Tuning an antibody against a lipoyl-binding domain protein

The starting design is an antibody Fv that sits against a lipoyl-binding domain-containing protein from Actinomycetes, touching it with both chains. Every structure and binding outcome here is a computed prediction, and nothing has been measured.

Target: MKKTQTLEALAGGDAAQAVVTAWFKNEGDTVAAGEVLLEVEAEKSASEIESAHDGILSRIVAVVGDEVEIGDAIAEFEVSE

Starting design: VH: EVQLVESGAEVKKPGASVKVSCKASGYTFTEYNIHWVRQAPGQRLEWMGWIHILVSLTKYSQKFQDRVTITRDTSASTAYMELSSLRSEDTAIYYCARTLGERREGGIGKTSNALAYWGQGTLVTVSS VL: QSALTQPASVSGSPGQSITISCTGTSSDVGYGDSVSWFQQHPGKAPKLMLYDVSKRPSGVSSRFSGSKSGNTASLTISGLQAEDEADYYCSSSDSSNKHVFGGGTKLTVL

Folding the sequences together gives this model.
Amino acid sequence: MKKTQTLEALAGGDAAQAVVTAWFKNEGDTVAAGEVLLEVEAEKSASEIESAHDGILSRIVAVVGDEVEIGDAIAEFEVSE
Amino acid sequence: EVQLVESGAEVKKPGASVKVSCKASGYTFTEYNIHWVRQAPGQRLEWMGWIHILVSLTKYSQKFQDRVTITRDTSASTAYMELSSLRSEDTAIYYCARTLGERREGGIGKTSNALAYWGQGTLVTVSS
Amino acid sequence: QSALTQPASVSGSPGQSITISCTGTSSDVGYGDSVSWFQQHPGKAPKLMLYDVSKRPSGVSSRFSGSKSGNTASLTISGLQAEDEADYYCSSSDSSNKHVFGGGTKLTVL
Repeated sequence: MKKTQTLEALAGGDAAQAVVTAWFKNEGDTVAAGEVLLEVEAEKSASEIESAHDGILSRIVAVVGDEVEIGDAIAEFEVSE
Repeated sequence: EVQLVESGAEVKKPGASVKVSCKASGYTFTEYNIHWVRQAPGQRLEWMGWIHILVSLTKYSQKFQDRVTITRDTSASTAYMELSSLRSEDTAIYYCARTLGERREGGIGKTSNALAYWGQGTLVTVSS
Repeated sequence: QSALTQPASVSGSPGQSITISCTGTSSDVGYGDSVSWFQQHPGKAPKLMLYDVSKRPSGVSSRFSGSKSGNTASLTISGLQAEDEADYYCSSSDSSNKHVFGGGTKLTVL
């Protein structure tokens, strides 16, 4: 079953937009909810974004260097029923 | 109107370093990213790396990561590529290129990374 | 990272259509819709002809079109003209936002 994770919030105030600065997992990796997936940098702060799902990271939607806004899809997962 | 003007041709000996500049004009330098691509005589285009101009994030091709450094000077609207420990096989034309940066409507917040604007190329010749 | 696979050469007559293929993997051509095509005349920098598989930059003729199926992208040039004679390269971005180019295709207009 496919699940999509979106950018929900950014630490450090009212920022609505960020740049993806790193990914710490690869497509095909098994991940647990709460594991750090990526780092984004907003105006004055960096945020680590954790997986919302237990499953396989099946697609990296927002790649390193992408500008992302709150609500944008950032990852897809294959999740067991 | 968008222009990327690279520094002049270079002749280097093996073991030296070269630093090529890429001066941008006709747009706001910090709003778009710069990639470096080389082409040896008669060979395919070869991607070397890129820099996010605003935040100075860099990523490099695995082939070049131990020898390439990409930087920028925002006050000069200029990006730089330095390649160290030169070998004869590094003889090539080195291009800088700016991304298109077009945002996509109605969906995923991804922007296009297509290499839309190119410098004229800098010939670097490495000979003993 | 291996180059994307393109035919070494293709040819066509004025007025005909030709197609150039670009085959990669699920990590590049098959990843997202980041395929670009470049035209390069001798002694010139590459010129972007298509991006995001099928989109044309401003000023590029509608004779140039693109498509993708699985891990193979295609550039089609209809109504061939003498000035279309050039080298053509495809490129793609992978999930790490790194680019890879194809080996290039020499188009001859006979």

H: and L: mark the antibody's heavy and light chains, each numbered sequentially, and unprefixed residues belong to the target. In CDR-H2, H:W50 rests on V64, and H:H52 on V19 and G65. In CDR-H3, H:R103 forms a salt bridge with E67 and H:K110 lies against D66. L:Y31 touches E27, while L:N97 hydrogen-bonds to the backbone of V64. Each candidate is built on, and compared with, the best design so far, called the incumbent.

1. Q: Does H:K110Y reduce predicted binding to the target? A: Yes, it reduces it. The lysine lies against D66, and with tyrosine no reliable pose emerges. A flexible, positive side chain probably suits this acidic spot better than a neutral ring. The starting design stays.

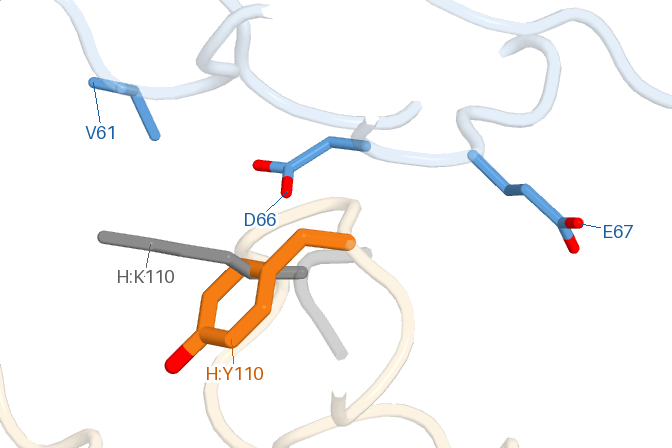
H:K110Y near target V61, D66 and E67, with the old side chain gray, the new one orange and target residues blue. Only one of the repeated predictions is pictured each time, with dashes for its possible hydrogen bonds; only those that persist from model to model count as bonds in the text.

2. Q: If we introduce L:S95R, should we expect the binder to improve? A: Yes, improvement is expected. This CDR-L3 serine only grazes I60 and V63, whereas arginine reaches E27 and forms a salt bridge, a plausible source of the gain. The pose also shifts: L:Y31 leaves E27, H:H52 hydrogen-bonds to E67, and H:V55 meets E41. This candidate becomes the incumbent.

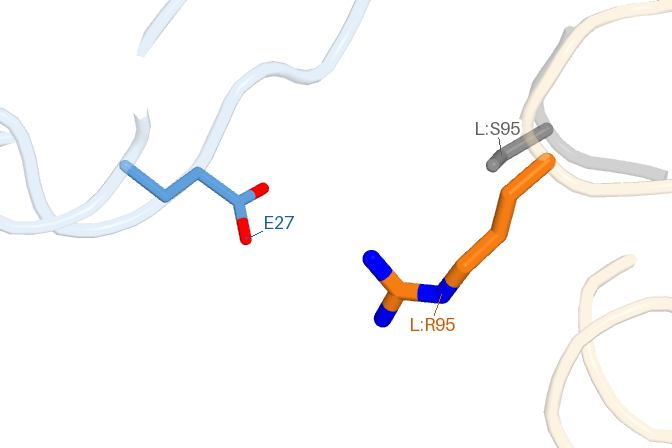
L:S95R and target E27, with the old binder laid onto the new pose.

3. Q: Suppose L:N97S is present. Is the antibody predicted to be a poorer binder? A: Yes, a poorer one. In the incumbent, this asparagine hydrogen-bonds to D66 and the backbone of G65. Serine leaves the pose uncertain, perhaps because its short hydroxyl cannot span the same partners as an amide. Asparagine stays.

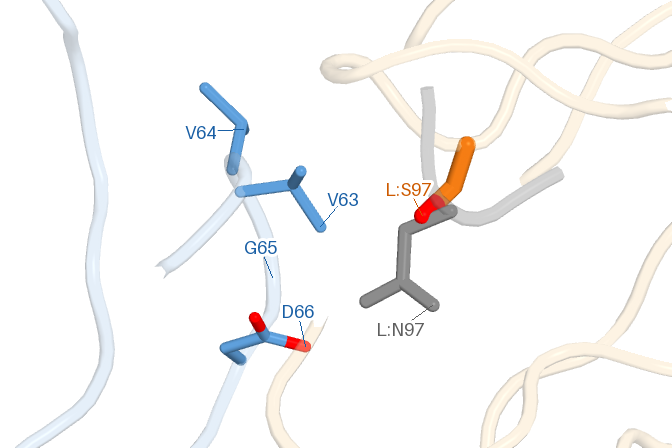
L:N97S beside target V63, V64, G65 and D66.

4. Q: Is H:G109A a neutral change for predicted binding? A: No, it is strongly detrimental, and is dropped. The glycine merely brushes D66, yet alanine yields no dependable pose. So little contact cannot explain the loss; CDR-H3 may need glycine's backbone freedom or small size here.

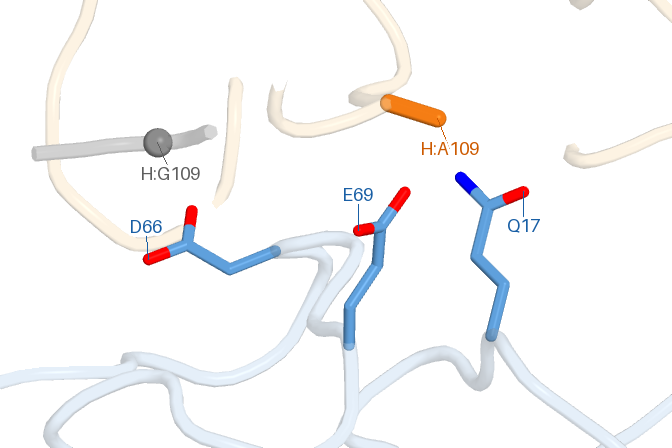
H:G109A laid onto the earlier design's pose, with target Q17, D66 and E69.

5. Q: If H:E31T and L:S96E are made, does modelled binding suffer? A: No, it improves. In CDR-H1, the glutamate has no lasting contact, while threonine lightly touches Q17 and E67. L:E96 settles against V64, which serine only skims. H:N33 and H:I108 gain hydrogen bonds to the backbones of G65 and A73, and H:L57 meets T21, although H:K59 leaves V64 and H:T111 leaves E67. Removing a negative charge near E67 may help, but neither mutation can be credited alone. Both are kept.

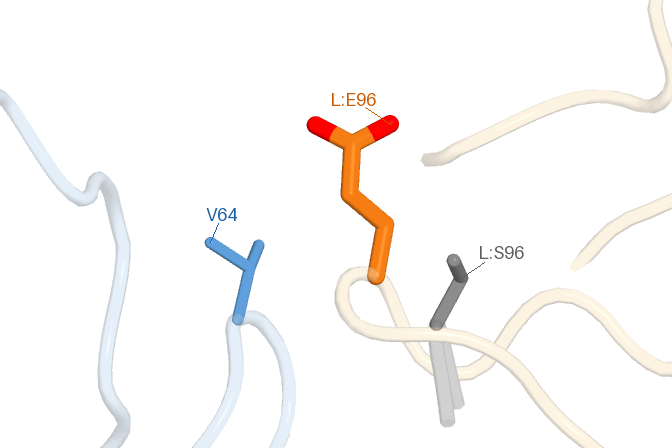
L:S96E next to target V64.

6. Q: Is the H:N33P variant expected to lose its grip on the target? A: No, its predicted grip tightens. Proline gives up asparagine's hydrogen bond to the G65 backbone and just grazes E67. Elsewhere, the H:T31 backbone bonds to Q17, H:L54 meets V19, and H:T111 regains its bond to E67. Proline may hold CDR-H1 in a shape that helps its neighbours. It joins the incumbent.

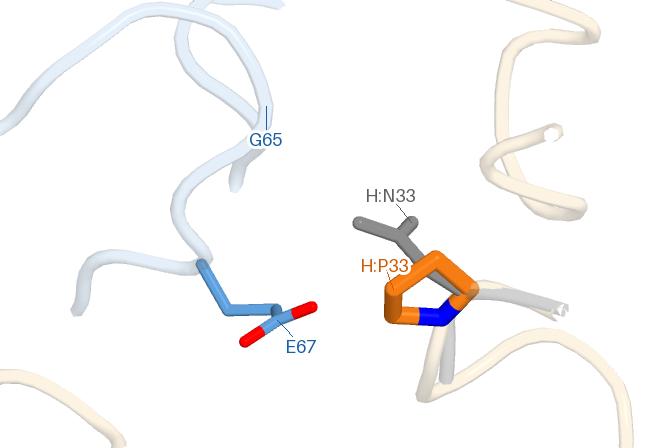
H:N33P near target G65 and E67.

7. Q: Do L:Y31V and L:R95F together reduce predicted binding? A: Yes, they do. The tyrosine hydrogen-bonds to E27 and leans on V63, while valine hardly reaches E27. Phenylalanine keeps the arginine's contacts with V63 and the V64 backbone and adds W23 and I60, but loses its hydrogen bond to N26. Heavy-chain bonds to Q17 and E67 go too. The added nonpolar contact apparently cannot repay these polar losses, though the blame cannot be divided. Neither mutation is kept.

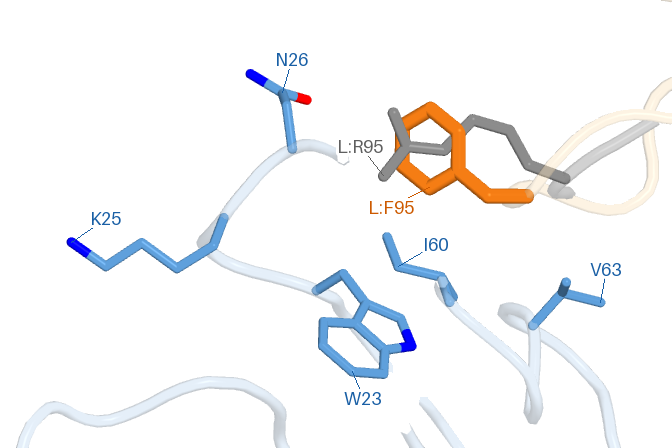
L:R95F among target W23, K25, N26, I60 and V63.

8. Q: If we introduce H:K110R, should we expect an improvement? A: No, expect no meaningful change. Arginine preserves the salt bridge that lysine now makes with D66 and lies against that residue, but gives up the contacts with V61. The H:T31 bond to Q17 also lapses. Positive charge seems to be the main requirement here. The incumbent stands.

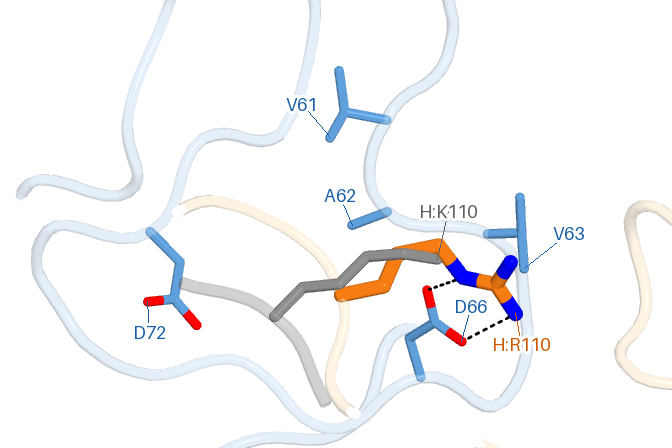
H:K110R with target V61, A62, V63, D66 and D72.

9. Q: Suppose H:R103Y and H:G109S are present. Is poorer binding predicted? A: Yes, it is. The arginine forms salt bridges with E69 and D72, while tyrosine finds no steady partner. Serine, like glycine, makes only glancing contact around D72. The salt bridge from H:K110 to D66 also breaks, and H:E102 comes close to the like-charged E69. Lost charge pairing is a likely cause, but replacing the glycine may contribute. Both are dropped.

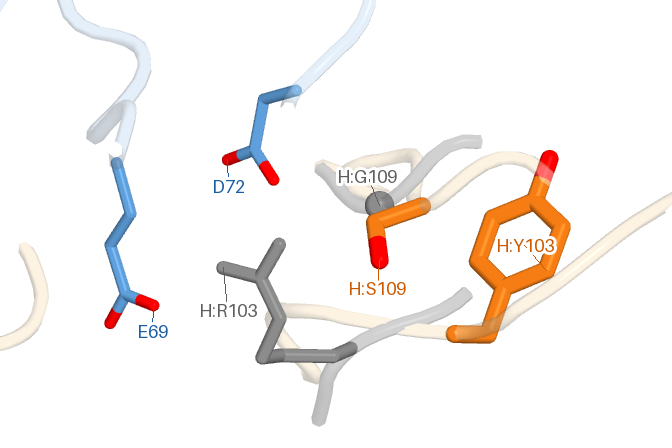
H:R103Y and H:G109S near target E69 and D72.

10. Q: Is H:T111S neutral as far as predicted binding goes? A: Yes, about neutral. Threonine hydrogen-bonds to E67, which serine scarcely touches, so that bond appears dispensable on its own. With nothing gained, threonine stays.

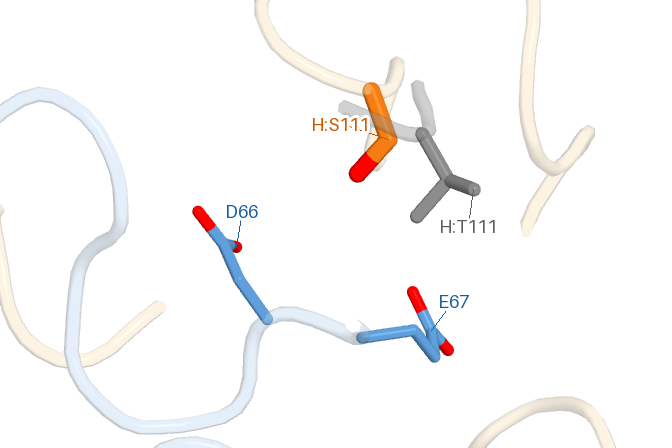
H:T111S beside target D66 and E67.

11. Q: If H:L54R is made, does computed binding suffer? A: Yes, it suffers. This CDR-H2 leucine nestles against V19, A42 and E43. Arginine trades those contacts for a salt bridge with E67, while H:H52 and H:T111 lose contacts with that glutamate and H:T31 loses Q17. The new charge pair seems a poor substitute for the leucine's fit. Leucine stays.

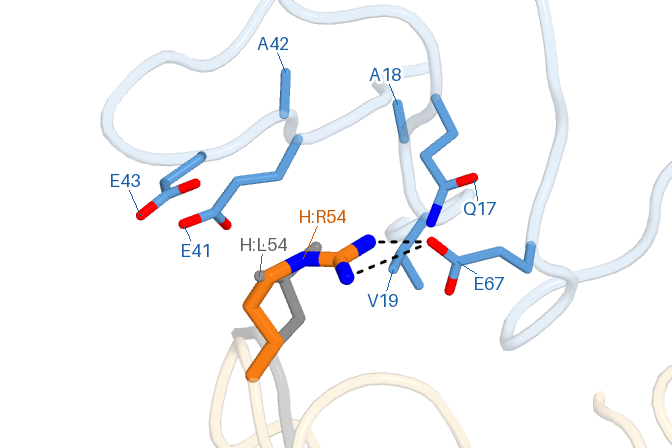
H:L54R with target Q17, A18, V19, E41, A42, E43 and E67.

12. Q: Is a variant with H:I53T and H:K110R expected to lose its grip? A: No, its modelled grip tightens. Neither isoleucine nor threonine at H:53 steadily touches the target. H:R110 keeps the D66 salt bridge and lies against V61 and D66, without lysine's bond to the V61 backbone. H:L54 gains A18, while H:H52 and L:Y31 lose some packing. Since H:K110R alone is neutral, the gain presumably needs H:I53T, alone or in combination, though the contacts do not show why. Both enter the incumbent.

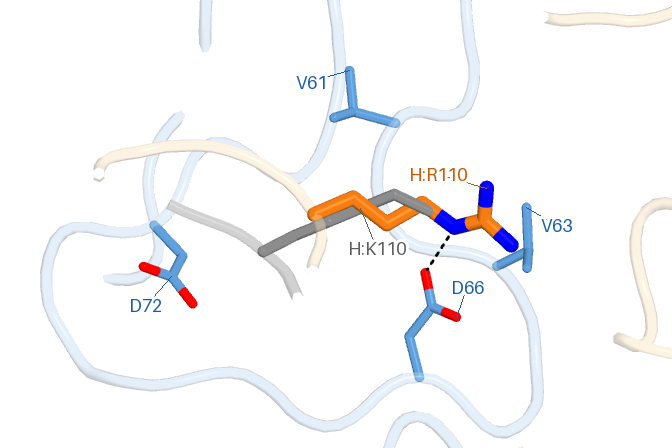
H:K110R with target V61, V63, D66 and D72.

13. Q: Does H:L54D reduce predicted binding? A: Yes, sharply. Leucine now covers A18, V19 and E43, whereas aspartate holds no stable contact. Bonds from H:T31 to Q17 and H:T111 to E67 vanish, despite gains for H:R110 and L:Y31. Aspartate probably both forfeits the nonpolar fit and repels the nearby glutamates. It is discarded.

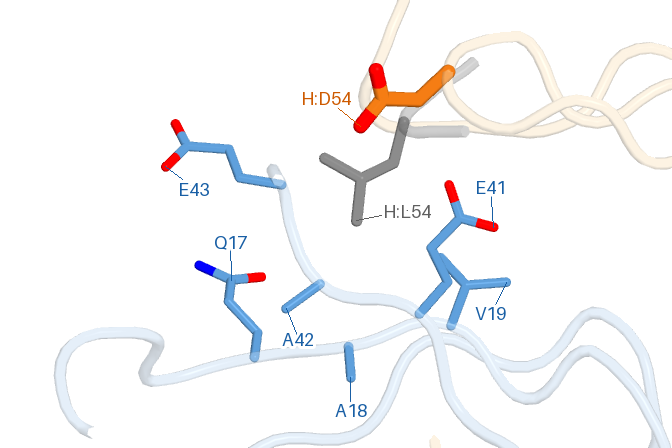
H:L54D facing target Q17, A18, V19, E41, A42 and E43.

14. Q: If we introduce H:L54S and H:G109D, should we expect improvement? A: No, expect a steep decline. Serine keeps none of leucine's contacts. Aspartate, replacing a glycine with no steady contact, brings a negative charge to the edge of D72 and A73. H:L57 slips off T21 and H:R110 loses packing against D66, although H:W50, L:Y31 and L:R95 gain contacts. Either mutation could be harmful, and neither is kept.

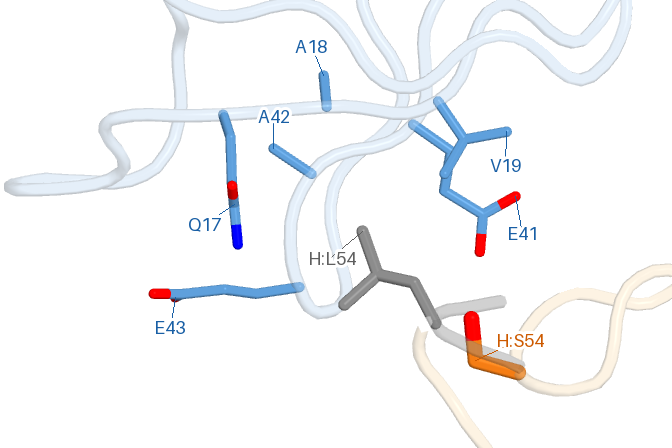
H:L54S facing target Q17, A18, V19, E41, A42 and E43.

15. Q: Suppose H:L54G is present. Does the model predict a poorer binder? A: Yes, a poorer one. Glycine loses the contacts with A18, V19 and E43, and the rest of the interface is unchanged. This suggests that leucine's packing matters in itself, with aspartate's charge adding a further penalty. The incumbent remains.

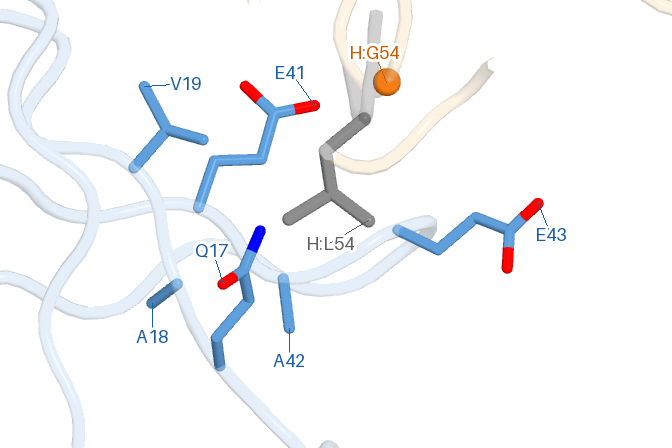
H:L54G with target Q17, A18, V19, E41, A42 and E43.

16. Q: Are H:T31Y and H:V55Y together neutral for predicted binding? A: No, they are highly detrimental. H:Y31 loses the backbone bond to Q17 and only brushes E67. H:Y55 extends valine's contacts with V19 and E41 to A42 and E43, but H:L54 comes off A18 and V19, and H:T111 loses its E67 bond. The larger ring may crowd out the leucine, though the two mutations are not tested separately. Both are dropped.

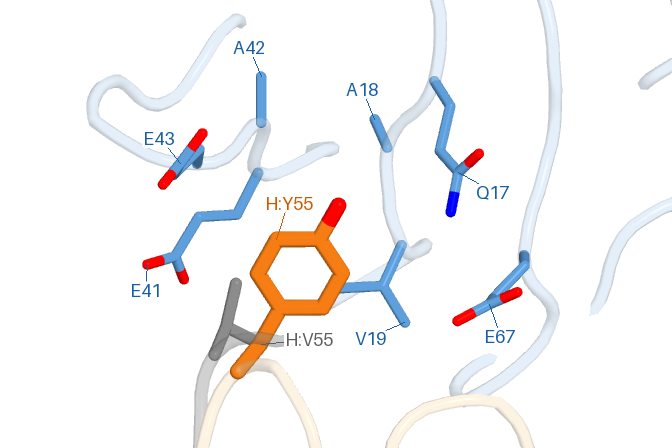
H:V55Y with target Q17, A18, V19, E41, A42, E43 and E67.

The best design is candidate 12, carrying H:E31T, H:N33P, H:I53T, H:K110R, L:S95R and L:S96E. It is predicted to bind far better than the starting design, with a confidently modelled interface.

Final design: VH: EVQLVESGAEVKKPGASVKVSCKASGYTFTTYPIHWVRQAPGQRLEWMGWIHTLVSLTKYSQKFQDRVTITRDTSASTAYMELSSLRSEDTAIYYCARTLGERREGGIGRTSNALAYWGQGTLVTVSS VL: QSALTQPASVSGSPGQSITISCTGTSSDVGYGDSVSWFQQHPGKAPKLMLYDVSKRPSGVSSRFSGSKSGNTASLTISGLQAEDEADYYCSSSDRENKHVFGGGTKLTVL

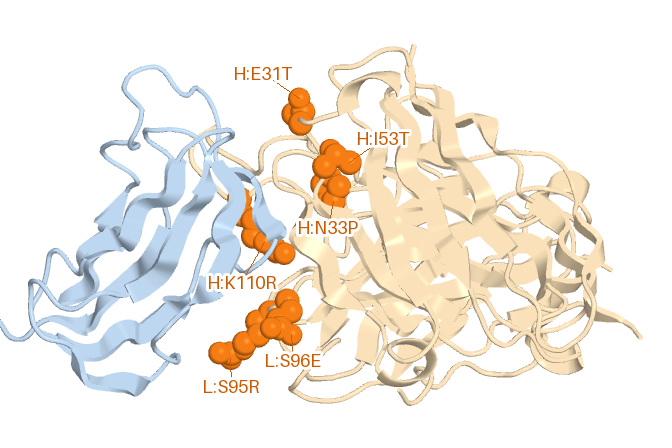
The whole final complex, with the target pale blue, the binder pale orange and side chains that differ from the start as orange spheres.

For this target, the predictions favor positive CDR-H3 side chains facing the acidic surface: lysine or arginine at H:110 for D66, and probably arginine at H:103 for E69 and D72. They favor nonpolar CDR-H2 contacts along A18, V19 and T21, above all leucine at H:54, flanked by H:V55 and H:L57. Polar contacts complete the interface, with H:H52 bonding to E67, L:N97 to D66 and the V64 backbone, and L:R95 lying against V63 while its backbone pairs with V64. Proline at H:33 and glycine at H:109 are preferred despite little direct contact, and H:111 accepts threonine or serine.

The predictions argue against charged or tiny residues at H:54, tyrosine at H:110, serine at L:97, replacing H:G109, and placing tyrosines at both H:31 and H:55.